Mutating a minibinder against MerP

The target is the MerP protein from Bacteroidota.

Target sequence: MVFICTALFFLPANVYGQKKKNEDTIKIKTSAICGMCKTRIEKAMAFEKGVKDVSLDDKTKVLTLVYKPSKTNPETLRNAVTKIGYDADDKPADPVAYDKLPPCCKKGNEAH

Starting minibinder sequence: SSKLRYYIIEYIIELARDLGASEKEIEKVAEIASRFLENDDEDAEEVKALIKKNVKNPELVEKVYRILEKQS

Here is the predicted structure of the unmutated complex.
Amino acid sequence: MVFICTALFFLPANVYGQKKKNEDTIKIKTSAICGMCKTRIEKAMAFEKGVKDVSLDDKTKVLTLVYKPSKTNPETLRNAVTKIGYDADDKPADPVAYDKLPPCCKKGNEAH
Amino acid sequence: SSKLRYYIIEYIIELARDLGASEKEIEKVAEIASRFLENDDEDAEEVKALIKKNVKNPELVEKVYRILEKQS
């Protein structure tokens, strides 16, 4: 008797938390250095398929993405960051994209 | 999601200007795109048809549709 009431409380809450959008969140550590990097990454990732929200933390350089798992996945999202010219976790930036970055966005310029 | 909408709408406005859209067309396409981005249930094909009704340049229609389709 009691366990049925407990199960009802847990099951509806989990379903309600997911029914809104079928969205997941990923955090990607980036090689961003400056405020220009933040805007570059956020603008580029806003157009990535399946991305629903973008935010890069200025202090930690961690990119938070909200996305639809039916449209994209973490590996595709990390690859997209590397194609902009930034490291994504342990995945290195695409070297061609990296070379196109402004000097203030390249490794060896620690703080802006 | 307001930051994502801001970036996409700003880009669409600039694109429409670059393609020679009138101010009325720019306002209408921005309104349609903003509504689509706020509403997860919107059908991208219906949005394309609505843009076509309000915008003369087929290149602008197609480019805006491709942007919005990625978000659906």

Every structure and binding outcome here is a prediction from a modeled interface, and none has been measured.

What does L4→A, in the binder's first helix, do?

Result: The predicted effect is positive. Leucine lies against the target's A46, V51, K52 and D53. Alanine keeps only the A46 and D53 contacts, but the backbones of binder residues 3 and 4 now hydrogen bond to D53, while binder S1 loses its bond there. The smaller side chain probably lets the start of the helix settle closer to the target. This variant becomes the working design.

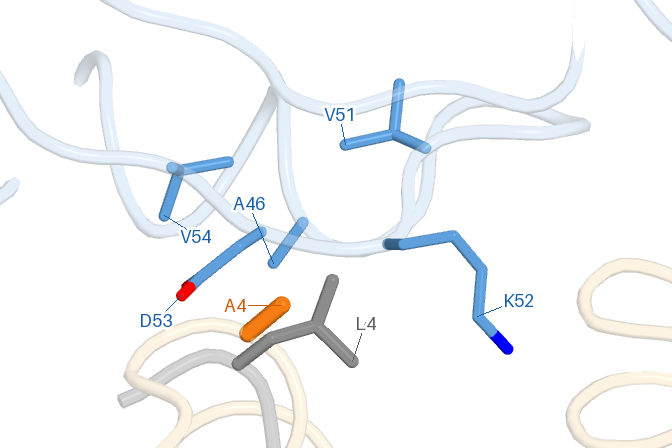
L4→A beside target A46, V51, K52, D53 and V54, with the old side chain gray, the new one orange and target residues blue. Each close-up shows one of several predicted models, with close polar atoms joined by dashes; the discussion ignores those that don't recur across predictions.

How does the working design respond to S1→G/D18→E/V55→A?

Result: Predicted binding is essentially unchanged. Position 1 only grazes target D53, whether it holds serine or glycine. Binder positions 18, in the first helix, and 55, in a loop, make no lasting target contact before or after. None of these mutations is kept.

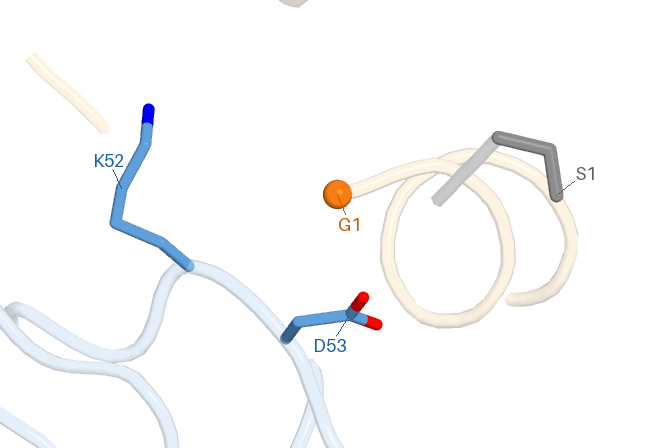
S1→G near target K52 and D53, with the old binder laid onto the new pose.

What about Y6→R/Y11→F in the first helix, together with R66→E in the fourth?

Result: The predicted effect is neutral, and the working design stays. Phenylalanine rests against target F47 as tyrosine does, which suggests that the hydroxyl at position 11 is dispensable. Positions 6 and 66 have no steady target partner. Elsewhere, binder K3 gains contact with target E42, and binder K70 loses a hydrogen bond to the F47 backbone.

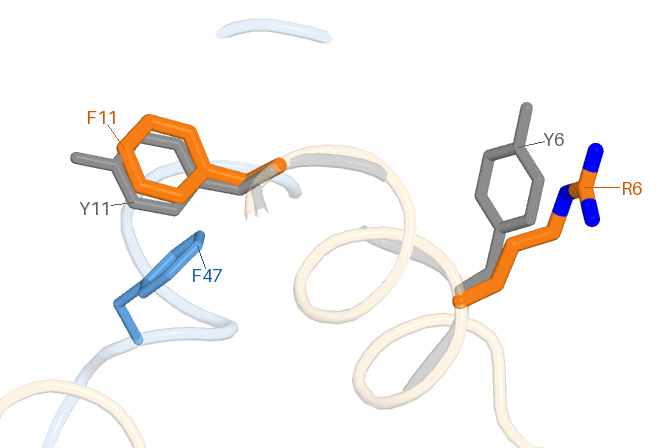
Y11→F and Y6→R, shown with target F47.

What happens with Y7→L/D41→T/K70→M?

Result: This variant has a negative predicted effect and is dropped. In the first helix, Y7 hydrogen bonds to target E42 and lies across E42, K43, A46 and V54. Leucine, shorter and without a hydroxyl, loses the bond and the V54 contact. In the fourth helix, methionine cannot replace the hydrogen bond from K70 to the target's F47 backbone. Loop position 41 stays out of contact. Losing the tyrosine is the likeliest cause, though it is not tested alone.

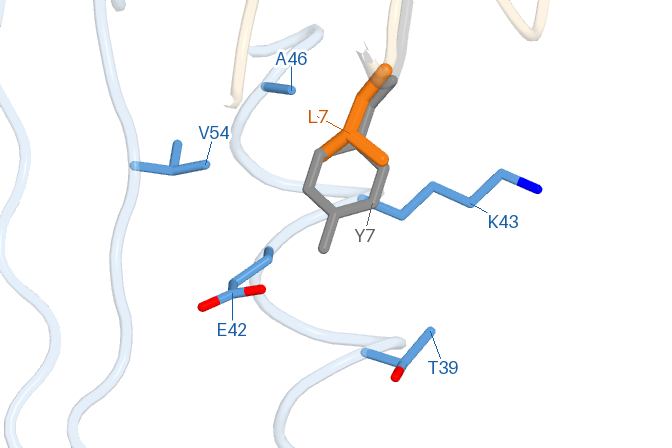
Y7→L among target T39, E42, K43, A46 and V54.

How does S2→R/A4→N/Q71→F, which alters both ends of the binder, fare?

Result: The predicted effect is strongly negative. R2 trades a hydrogen bond to the target's K52 backbone for a salt bridge with target E23. N4 bonds to the backbone of target V51 and K52 but loses alanine's backbone bond to D53. F71 settles against target F47, to which binder K70 no longer bonds. New contacts evidently need not add up to a better interface. Crowding at position 4 may contribute, but the mutations cannot be separated here, and all are discarded.

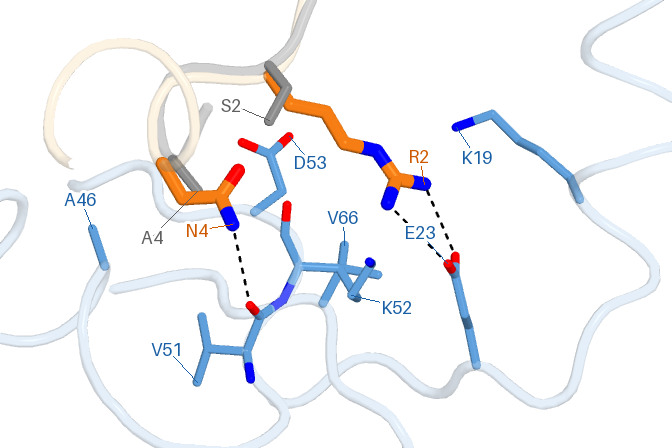
A4→N and S2→R with target K19, E23, A46, V51, K52, D53 and V66.

What does S2→G do alone, in the loop leading into the first helix?

Result: It makes little predicted difference and is not adopted. Serine's hydrogen bond to the target's K52 backbone gives way to a bond from the glycine backbone to target D53, and binder S1 also bonds to D53. The exchange appears to be roughly even.

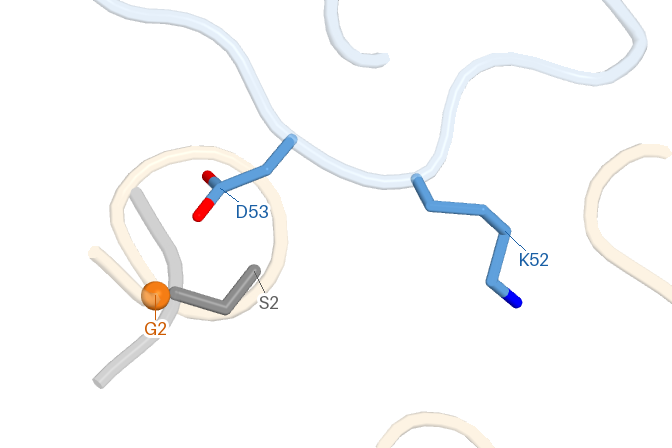
S2→G beside target K52 and D53.

Does E38→K, a charge reversal in the binder's second helix, matter?

Result: The predicted effect is neutral, so the working design stands. Neither side chain holds a contact with the target. The bond from binder K70 to the target's F47 backbone disappears again, suggesting that it comes and goes at little cost.

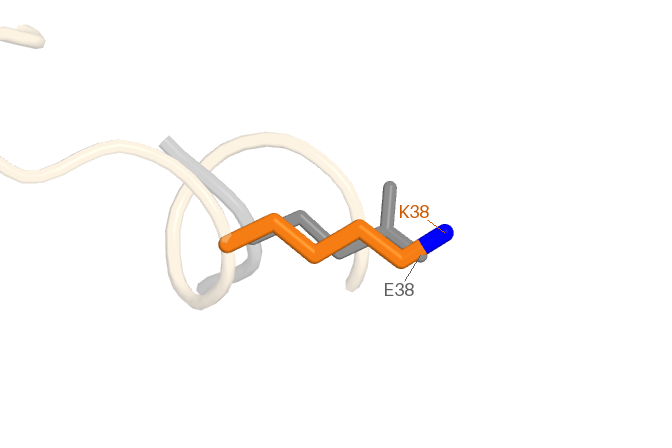
The binder's E38→K, with no target residue near enough to draw.

What follows from Y11→R in the first helix?

Result: The effect on predicted binding is negative, and tyrosine stays. Arginine still leans on target F47, and binder E10 even gains a salt bridge with target K43. The binder's K70 bond is lost, but neutral variants lose it too. Since phenylalanine is tolerated at position 11, a reasonable inference is that F47 is better matched by an aromatic ring than by a flexible, charged chain.

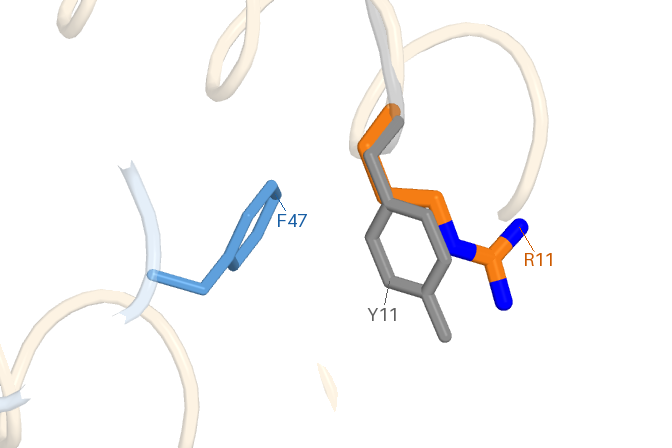
Y11→R next to target F47.

What happens when S2→G/Y6→R are paired?

Result: Together they have a positive predicted effect, and both enter the working design. The backbones of binder S1 and G2 hydrogen bond to target D53, and binder K3 lies against target E42 and V54. R6, like the tyrosine before it, has no steady target contact. Each mutation has already appeared in a neutral variant, so neither earns the credit alone. Similar contacts have also arisen without a gain, so they do not fully explain this one.

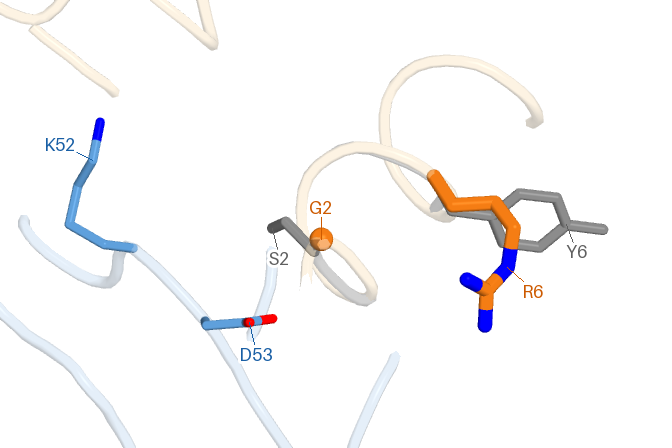
S2→G and Y6→R, shown with target K52 and D53.

How about D40→Y/I67→M, in a loop and the fourth helix respectively?

Result: The predicted effect is negative, and neither is kept. D40 forms a salt bridge with target K52, although it also sits near the like-charged target E23. Tyrosine replaces these interactions with a hydrogen bond to the target's K21 backbone and contact with its K52 and K68. Methionine meets target F47 as isoleucine does, while binder K3 slips off target V54. The cost could come from either mutation.

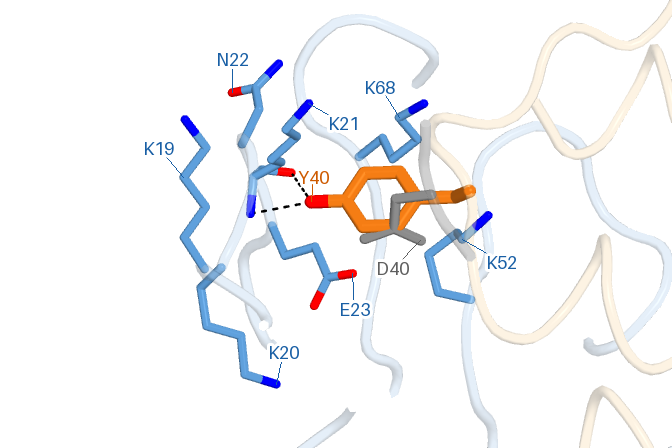
D40→Y near target K19 through E23, K52 and K68, with the old binder laid onto the new pose.

What does K3→E/Q71→H do?

Result: A large negative effect is predicted, and the variant is set aside. K3, at the start of the first helix, makes a salt bridge with target E42, touches target V54 and bonds through its backbone to target D53. Glutamate loses all of these and places a negative charge beside E42. H71 still hydrogen bonds to the target backbone, at A46 and V51 instead of A46 and F47. The charge reversal is therefore the more plausible cause, though it is not isolated.

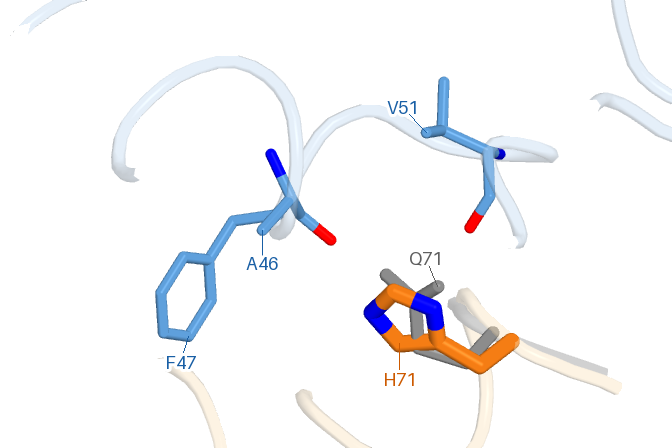
Q71→H with target A46, F47 and V51, the old binder laid onto the new pose.

Where does A4→G/L37→F/S72→E lead?

Result: Its predicted effect is strongly negative, leaving the working design as it is. Glycine keeps the backbone bond to target D53 but has no methyl group to fit against target A46 and D53, and it generally destabilizes helices. Position 37, in the second helix, only brushes target K52 either way, and the terminal E72 makes a backbone bond to target K71. Binder D40 loses its salt bridge with K52, binder R5 comes near that same positive residue, and binder K3 leaves target V54. Glycine is a likely contributor, but its companions may share the cost.

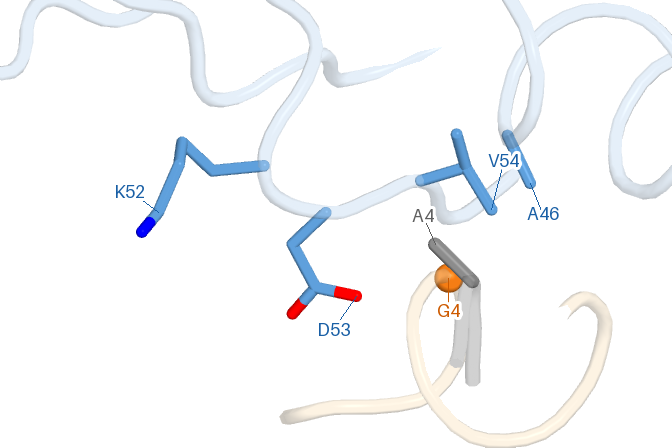
A4→G beside target A46, K52, D53 and V54.

And A4→R on its own?

Result: The predicted effect is strongly negative, so alanine remains. Arginine reaches target A46, V51 and K52 and bonds to the V51 backbone, but it brings its positive charge close to K52. The backbones of binder residues 2, 3 and 4 all lose their bonds to target D53. Bulk and repulsion probably push the start of the helix away, which fits the earlier gain from trimming leucine.

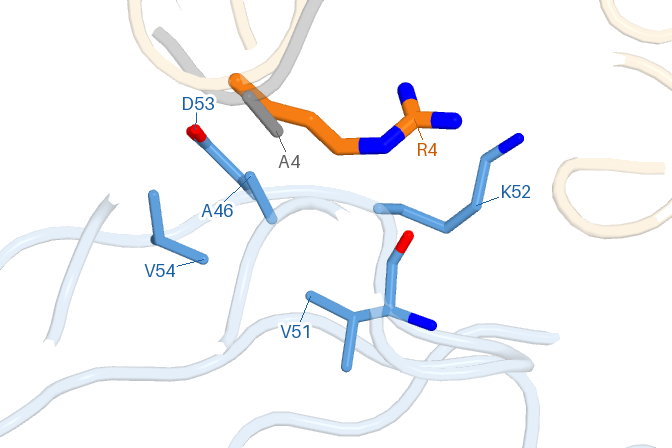
A4→R among target A46, V51, K52, D53 and V54.

Does K63→R, in the fourth helix, change anything?

Result: Predicted binding holds level. The mutation preserves the positive charge, and neither residue engages the target in a lasting way. It is not carried forward.

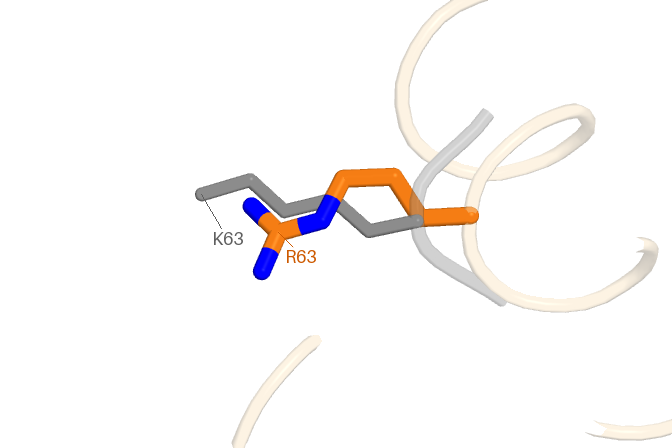
K63→R, with no target residue close enough to show.

What comes of S1→G/I9→V?

Result: The predicted effect is neutral, and neither mutation is taken up. Position 1 loses its backbone bond to target D53, while binder L37 gains one to target K52. Position 9, in the first helix, has no steady target contact. As before, the binder's first residue seems to tolerate change.

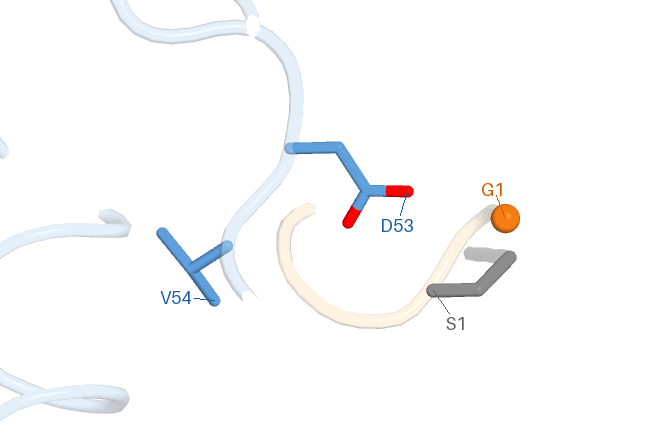
S1→G near target D53 and V54.

How does D40→H/K70→N/Q71→W compare with the working design?

Result: The predicted effect is positive, and all three are kept. Histidine gives up the salt bridge with target K52 but removes a negative charge from beside target E23. N70 hydrogen bonds to the target's F47 backbone, which K70 only skims in the preceding design. W71 exchanges glutamine's bonds to the backbone of target A46 and F47 for a backbone bond to K52, and it also rests against that lysine. A broad ring suits lysine's long hydrocarbon stem, which may help, but no variant isolates any of these mutations.

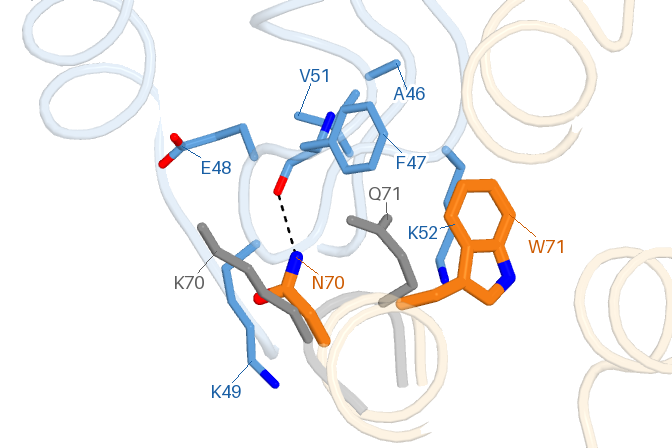
Q71→W and K70→N with target A46, F47, E48, K49, V51 and K52.

This variant is the best design overall. It carries S2→G/L4→A/Y6→R/D40→H/K70→N/Q71→W, its interface is modeled with confidence, and its predicted binding is far better than that of the starting design.

Final sequence: SGKARRYIIEYIIELARDLGASEKEIEKVAEIASRFLENHDEDAEEVKALIKKNVKNPELVEKVYRILENWS

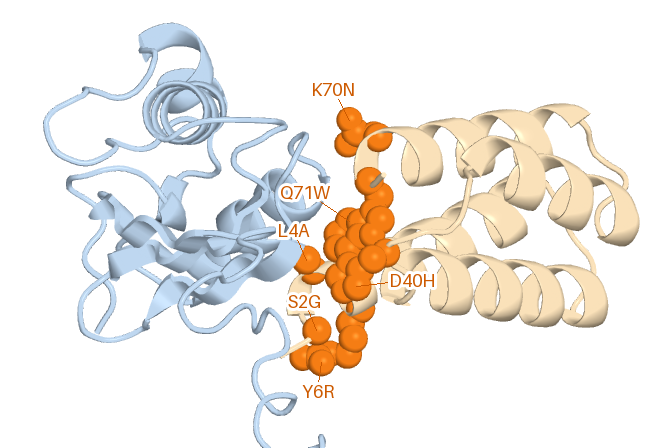
The whole final complex, with the target pale blue, the binder pale orange and side chains that differ from the start as orange spheres.

The predictions favor a binder whose first helix begins snugly against the target strand from K52 to V54, with the backbone of its opening residues bonded to target D53. Alanine is the preferred residue among those tried at binder position 4. Leucine is worse and arginine much worse, while asparagine and glycine appear only in strongly negative combinations. Binder G2 and R6 help as a pair.

Against the target helix, the models favor a positive side chain at binder position 3 and tyrosine at 7, both engaging target E42, although the evidence comes from combined mutations. Target F47 is best met by an aromatic ring at binder position 11, alongside the hydrophobic I8 and I67. Binder N70 and W71, favored as a set with H40, hold the target's F47 backbone and K52.

The things to avoid, by these predictions, are bulk at binder position 4, arginine at 11 and probably a negative charge facing target E42. Mutations away from the interface, made alone, leave predicted binding about where it is.